The target is a DUF7793 domain-containing protein from Arthrobacter.

Target sequence: MVDSAVPIPDETATAADDCVSEPRESHAEVYQDDGHVTIVLPAGEVITGGIAAQAAKEFEGLAGTGFSPLLLELTGVESLTRTARKIFGAARNASAVAVVGSSQVDRVIANFLLGGDLPPCPTRYFSSKSDALNWLRGKAR

Starting nanobody, numbered sequentially along the chain: DVQLQESGGGLVQAGGSLRLSCAASGSISSLHLMGWWRQAPGKEREFVARIFSWGTTHLADSVKGRFTISIDSAENTLALQMNRLKPEDTAVYYCFAISESAYWGQGTQVTVSS

Predicted starting complex, target first:
Amino acid sequence: MVDSAVPIPDETATAADDCVSEPRESHAEVYQDDGHVTIVLPAGEVITGGIAAQAAKEFEGLAGTGFSPLLLELTGVESLTRTARKIFGAARNASAVAVVGSSQVDRVIANFLLGGDLPPCPTRYFSSKSDALNWLRGKAR
Amino acid sequence: DVQLQESGGGLVQAGGSLRLSCAASGSISSLHLMGWWRQAPGKEREFVARIFSWGTTHLADSVKGRFTISIDSAENTLALQMNRLKPEDTAVYYCFAISESAYWGQGTQVTVSS
Repeated sequence: MVDSAVPIPDETATAADDCVSEPRESHAEVYQDDGHVTIVLPAGEVITGGIAAQAAKEFEGLAGTGFSPLLLELTGVESLTRTARKIFGAARNASAVAVVGSSQVDRVIANFLLGGDLPPCPTRYFSSKSDALNWLRGKAR
Repeated sequence: DVQLQESGGGLVQAGGSLRLSCAASGSISSLHLMGWWRQAPGKEREFVARIFSWGTTHLADSVKGRFTISIDSAENTLALQMNRLKPEDTAVYYCFAISESAYWGQGTQVTVSS
């Protein structure tokens, strides 16, 4: 049996998860869904300007030169910073934004987000993902 | 911390051009967004233009086609090229930058005479 070789770091891999024992930064999951893009904010984390920037950049990449409906899941996040709110509000490729949470804390955080500068598109909070998706389908056309 | 130093304001006749600059120094590797806001006498501060660290720009409708925003990432200098200036463009122009904090410059006066 060959002992596992220690991975050799490279310039891009040193930004990757496993080549150095540097702390990982939290990130949002961003992916194309059927008819919309989904952003899942990391539960248990403070949503920082860096996390918001990463999410906005990846959303823009998926939306391309057009507009896309956005499902934003913030369920279980610890809090949202003022700079994260400013970065989310600066995004322009969303045709509609449905914000999803489940708890009273999530609602307070969502109200903080929605009380800032909003994208120039319909934006609404939901406590049910299915309701959010139904609403988004009505906007996607 | 980030320090923002504005320059390039002044008096110009309608139809003329100015180029504003904003030099950023300090902890600049973490900047996500830079831009310009302006405030005319008796009005609220209004958005002019911004640029994300990955290159995407947005301009206010009132300045599209006349203003261009750019950043020289090697020198960390934000620029606003202002062409075909109108008296309505008269304002104090503020540079801003956003990372985990928001930073503002002290403002530079632009005055467009008829």

All structures here are modeled, so every effect on binding is a prediction rather than a measurement.

## Variant 1: F52M/T56R

In the binder's CDR2, F52 rests against target A90, and T56 touches and hydrogen-bonds to target E60. Introducing F52M/T56R sharply lowers predicted affinity relative to the starting design, which remains the baseline. The variant has no reliable placement on the target. Arginine could in principle pair with target E60, but any such benefit appears insufficient here.

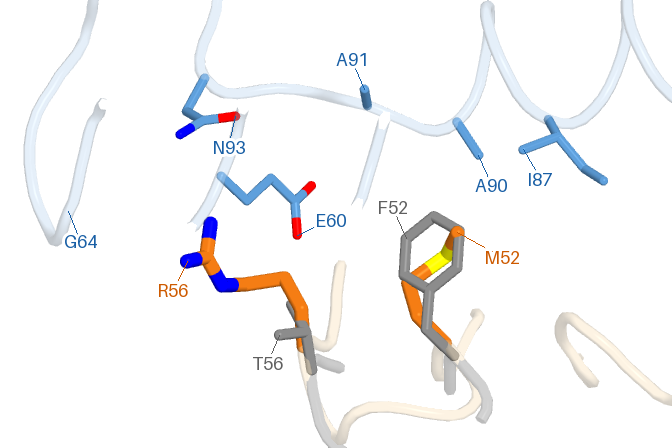
Binder swaps T56R and F52M, old side chains in gray and new in orange, with target E60, I87, A90 and A91 in blue. Only one of the repeated predictions is pictured each time, with dashes for its possible hydrogen bonds; some don't hold up in repeat predictions, and the text doesn't count them.

## Variant 2: F52V/W54I

Binder F52 contacts target A90, while W54 lies across the target helix at A53, A56 and K57 and hydrogen-bonds to E60. For the binder carrying F52V/W54I, predicted association is strongly disfavored relative to the baseline. No trustworthy pose emerges. The smaller side chains probably cover less surface, and isoleucine cannot supply tryptophan's hydrogen bond.

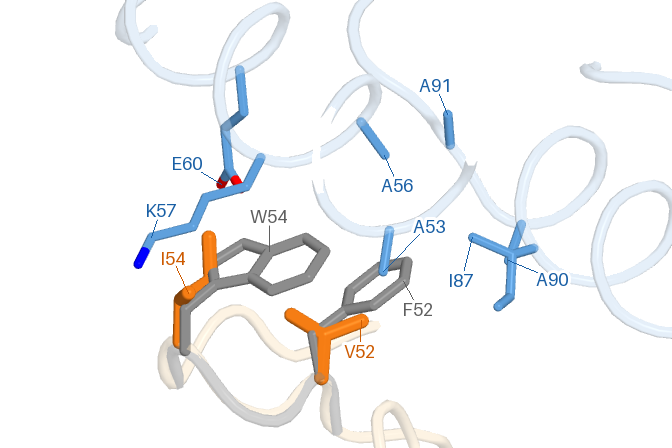
Binder W54I and F52V laid onto the baseline pose, with target A53, A56, K57, E60 and A90.

## Variant 3: F52L/S99R/A102R

Let's talk about F52L/S99R/A102R. Binder F52 meets target A90; in CDR3, the S99 backbone hydrogen-bonds to target T83, which binder A102 only grazes. The combination badly hurts predicted binding. With no dependable pose, the lost ring cannot be separated from the added bulk and positive charge as a cause.

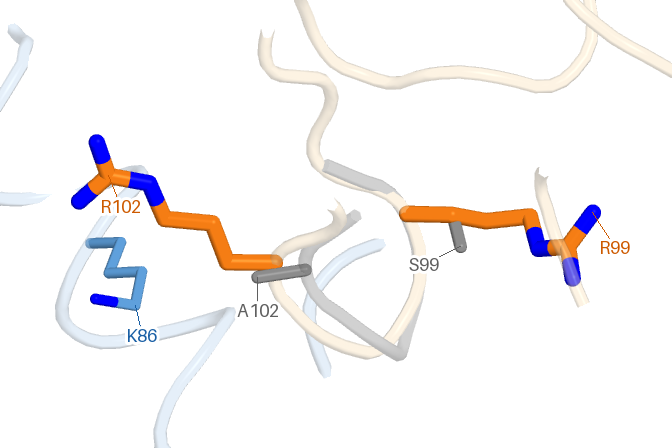
Binder A102R and S99R laid onto the baseline pose, with target K86.

## Variant 4: R50F/T56K/S99Q

Binder R50 touches target A90 and hydrogen-bonds to its backbone, close to the like charge of target R92. Binder T56 bonds to target E60, and the binder's S99 backbone to target T83. The R50F/T56K/S99Q form is predicted to grip far less tightly. Its placement is uncertain. Phenylalanine removes a possible repulsion but also a hydrogen-bond donor, which may be part of the cost.

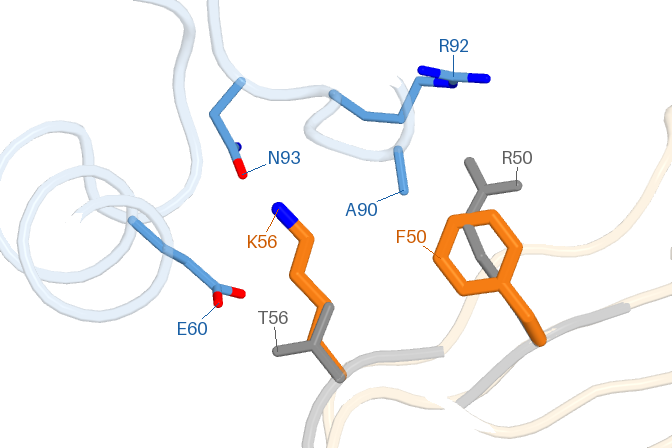
Binder R50F and T56K laid onto the baseline pose, with target E60, A90 and R92.

## Variant 5: F52Y/S99T/E100H

Binder F52 and S99 contact target A90 and T83 respectively, and binder E100 hydrogen-bonds to the backbone of target G49 and G50. F52Y/S99T/E100H, compared with the baseline, is predicted to reduce affinity greatly. The new contacts cannot be trusted. Histidine is plausibly a poorer partner than a carboxylate for backbone NH groups, though the other swaps may contribute.

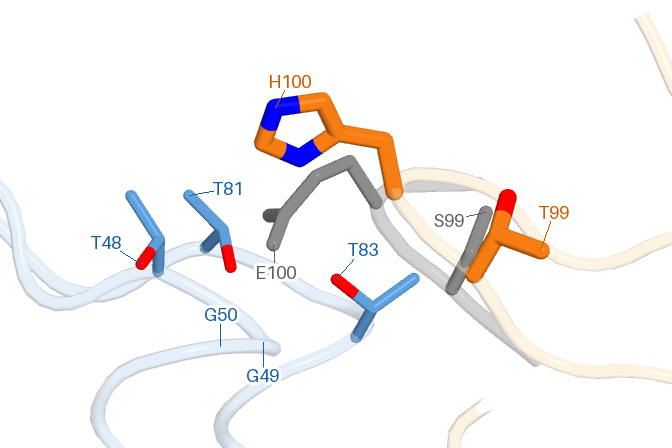
Binder E100H and S99T laid onto the baseline pose, with target T48, G49, G50 and T83.

## Variant 6: T56S/H58N

Binder T56 touches and hydrogen-bonds to target E60, and H58 leans on target R92. Introducing T56S/H58N raises predicted affinity, and this variant becomes the baseline.

Binder S56 keeps the hydrogen bond without the packing, and N58 still meets target R92. Elsewhere, binder H32 loses its bond to the target G50 backbone, and binder R50 no longer sits close to target R92. Reduced repulsion may explain the gain, but neither swap can be credited alone.

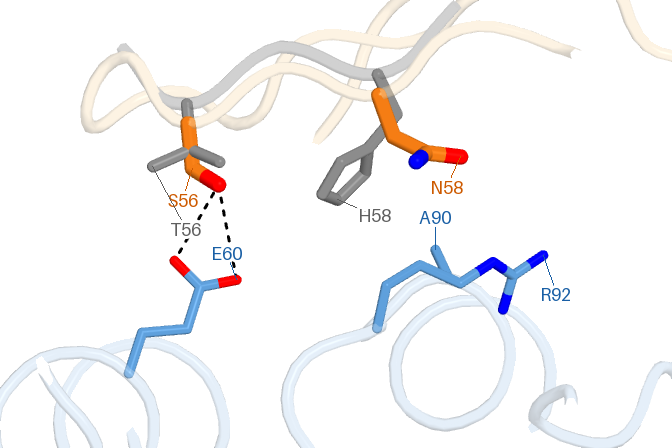
Binder H58N and T56S with target E60, A90 and R92.

## Variant 7: F52Y/S99K

Binder F52 now contacts target E60, A90 and A91, while the binder's S99 backbone still bonds to target T83. For the binder carrying F52Y/S99K, computed association is heavily disfavored relative to the baseline. No reliable pose results. The tyrosine hydroxyl may fit poorly beside the target alanines, or the lysine may disturb CDR3.

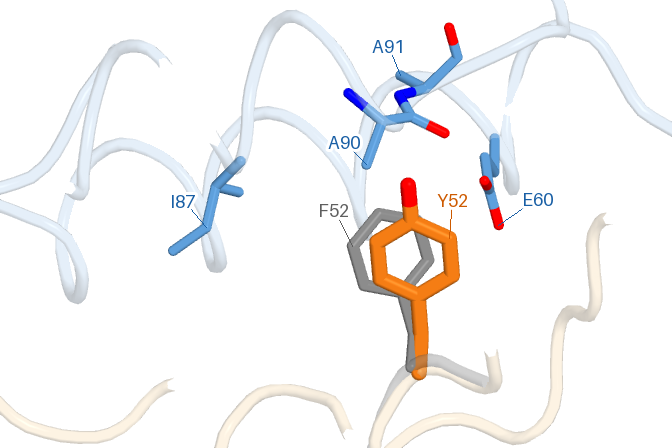
Binder F52Y laid onto the baseline pose, with target E60, I87, A90 and A91.

## Variant 8: S30D/H32F/A102E

Consider S30D/H32F/A102E. In the binder's CDR1, S30 has no lasting contact and H32 covers target G49, G50, A53 and I87; binder A102 brushes target T83. The combination helps predicted binding and becomes the baseline.

The pose shifts, and binder E102 packs against target K86 and forms a salt bridge with it. Binder F32 covers the same residues as histidine did, while D30 remains unengaged. The charge pair and a more hydrophobic ring on a nonpolar patch are both plausible contributors.

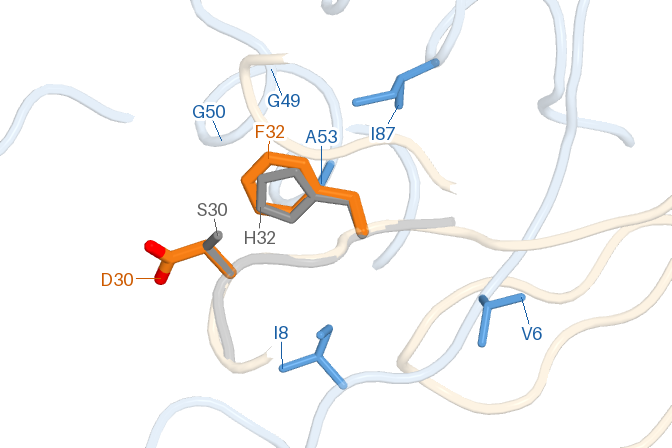
Binder H32F and S30D, with the old binder laid onto the new pose, alongside target G49, G50, A53 and I87.

## Variant 9: G35Y/E102D

Binder G35 makes no stable contact, and E102 both packs and pairs with target K86. The G35Y/E102D form is predicted to grip less tightly than the baseline.

Binder D102 keeps the salt bridge without the packing, and Y35 only skims target A90. In the shifted pose, binder F32 and S99 gain contact with target T83, but binder R50 loses target A90 and binder F52 loses target E60. Either the shorter acid or the bulky tyrosine could drive this rearrangement.

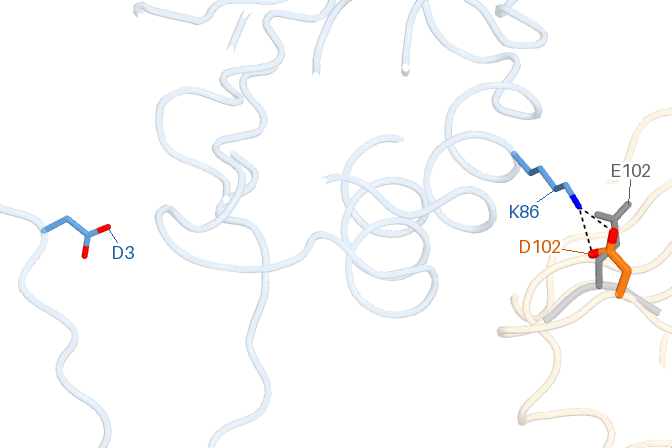
Binder E102D with target D3 and K86.

## Variant 10: D30L/F52M/S99R

Binder D30 has no steady partner, F52 touches target E60, A90 and A91, and binder S99 now only grazes target T83. D30L/F52M/S99R, compared with the baseline, is predicted to reduce affinity sharply.

Binder M52 retains only target A90, R99 brushes target G49 and T83, and binder L30 stays unengaged. The pose moves, and binder E100 stops packing against target T48 and G49. Thinner contact in both CDR2 and CDR3 probably underlies the loss.

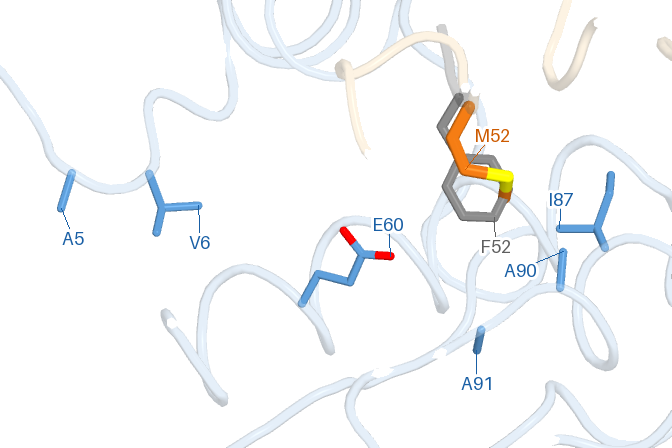
Binder F52M with target E60, I87, A90 and A91.

## Variant 11: S29N/L31V

Neither S29 nor L31, in the binder's CDR1, consistently touches the target. Introducing S29N/L31V keeps predicted affinity about the same, and the baseline stands. The pose shifts, but neither new residue finds a partner, which likely explains the tolerance.

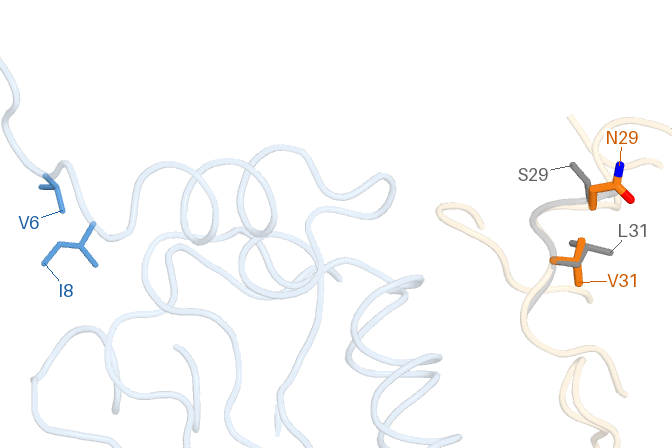
Binder L31V and S29N with target V6 and I8.

## Variant 12: F32D/R50K/F96L

Binder F32 covers target G49, G50, A53 and I87, binder R50 bonds to target A90, and binder F96 has no stable contact. For the binder carrying F32D/R50K/F96L, predicted association is strongly disfavored relative to the baseline.

Binder D32 loses the target glycines, K50 keeps target A90 but sits near positive R92, and binder L96 grazes target K86. As the pose moves, binder F52 loses target E60, and binder E100 loses target T48 and its bond to G49. Placing a charge on the nonpolar patch is a likely cost.

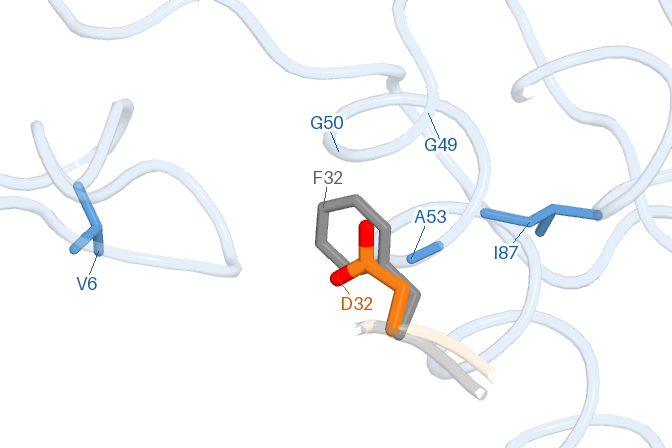
Binder F32D with target G49, G50, A53 and I87.

## Variant 13: L31F/N58H

Let's talk about L31F/N58H. Binder L31 has no regular contact, and N58 lies against target R92. The pair helps predicted binding and becomes the baseline.

In a shifted pose, the restored binder H58 both touches and hydrogen-bonds to target R92, and binder L33 gains contact with target A90. These additions may explain the gain. Binder F31 stays unengaged but could act indirectly, and since variant 6 improves while removing H58, histidine's value may depend on context.

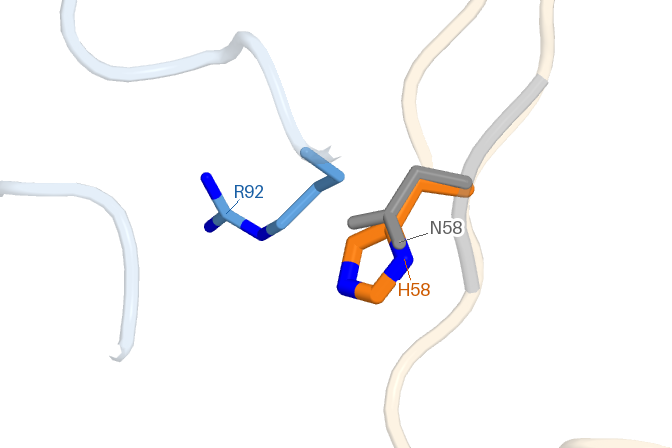
Binder N58H with target R92.

## Variant 14: F32Y/F52T/S101T

Binder F32 covers target G49, G50, A53 and I87, binder F52 meets target A90 and A91, and binder S101 skims target T83. The F32Y/F52T/S101T form is expected to grip less tightly than the baseline.

Binder Y32 and T101 keep their predecessors' contacts, but T52 has no steady partner. Binder H58 also loses its bond to target R92, which again lies near binder R50. The missing ring at position 52 is the likeliest cause, though it is not isolated.

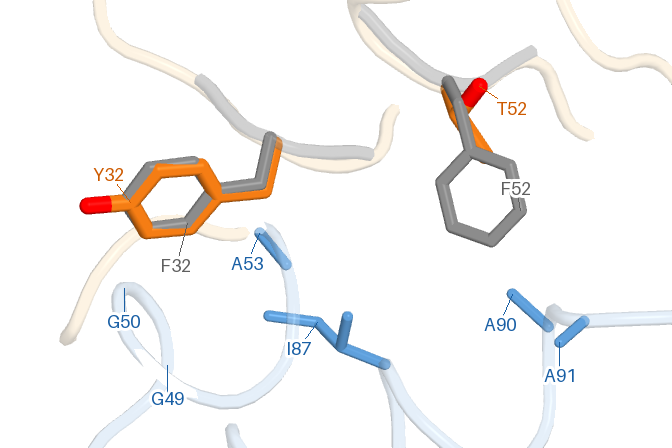
Binder F32Y and F52T with target G49, G50, A53, I87, A90 and A91.

## Variant 15: F32E/L33K

Binder F32 sits over target G49, G50, A53 and I87, and its neighbor L33 touches target A90. F32E/L33K, compared with the baseline, is predicted to reduce affinity severely. No credible pose remains. Both swaps introduce charges where the binder meets nonpolar surface, which probably cannot repay the cost of shedding their water.

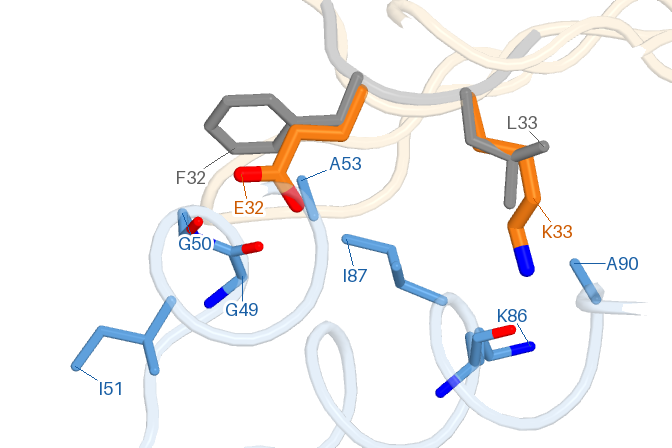
Binder F32E and L33K laid onto the baseline pose, with target G49, G50, A53, I87 and A90.

## Variant 16: F32V/S56V

Binder F32 spans target G49, G50, A53 and I87, and binder S56 hydrogen-bonds to target E60. Introducing F32V/S56V greatly lowers predicted affinity relative to the baseline.

Binder V32 reaches only target A53 and I87, and binder V56 merely brushes target E60. Target R92 loses its bond with binder H58 and lies near binder R50. Valine seems too short to cover the glycines from position 32, and at 56 it lacks the bonding hydroxyl.

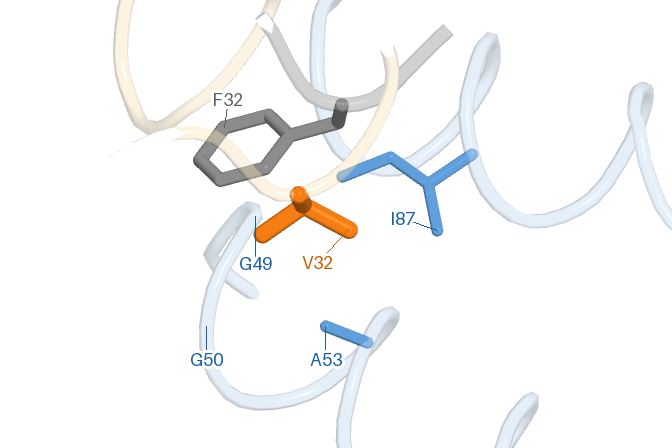
Binder F32V with target G49, G50, A53 and I87.

## The resulting design

The overall best is variant 13, which carries S30D/L31F/H32F/T56S/A102E relative to the start, with position 58 back at histidine. Its predicted binding is far better than that of the starting design, and its interface is modeled with confidence.

Final sequence: DVQLQESGGGLVQAGGSLRLSCAASGSISDFFLMGWWRQAPGKEREFVARIFSWGSTHLADSVKGRFTISIDSAENTLALQMNRLKPEDTAVYYCFAISESEYWGQGTQVTVSS

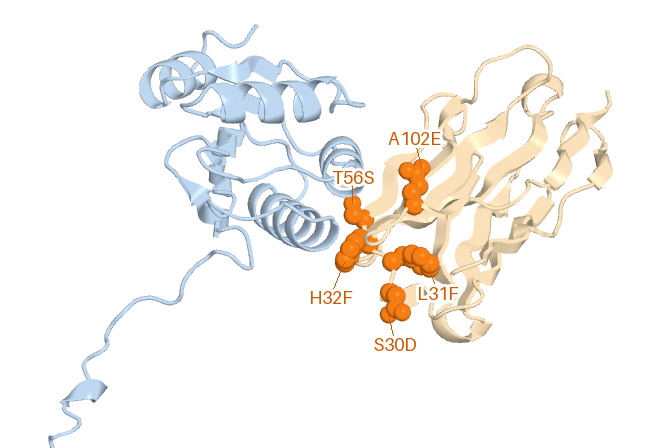
The whole final complex, with the target in pale blue, the binder in pale orange and side chains that differ from the start as orange spheres.

## What this target wants

The predictions favor an uncharged aromatic ring at binder position 32, lying over target G49, G50, A53 and I87. They also favor phenylalanine at binder position 52, against target A90 and A91. Every variant replacing it does worse, although always alongside other swaps. Binder L33 adds nonpolar contact with target A90, binder W54 with target A53, A56 and K57, and the untested binder I98 with target T83, K86 and I87.

Around this packing, the favored designs supply matched polar partners. Binder W54 and a small hydroxyl side chain at 56 hydrogen-bond to target E60, binder R50 to the target A90 backbone, and binder H58 to target R92. In CDR3, glutamate at 100 meets the backbone of target G49 and G50, and glutamate at 102 pairs with target K86.

Binder positions 29 to 31 make no steady contact and appear more permissive. Because the swaps come in groups, individual blame is tentative, but the predictions argue against small or charged residues at binder position 32, losing the rings at 52 and 54, removing the hydroxyl at 56, and adding positive charge at 33, 99 or 102.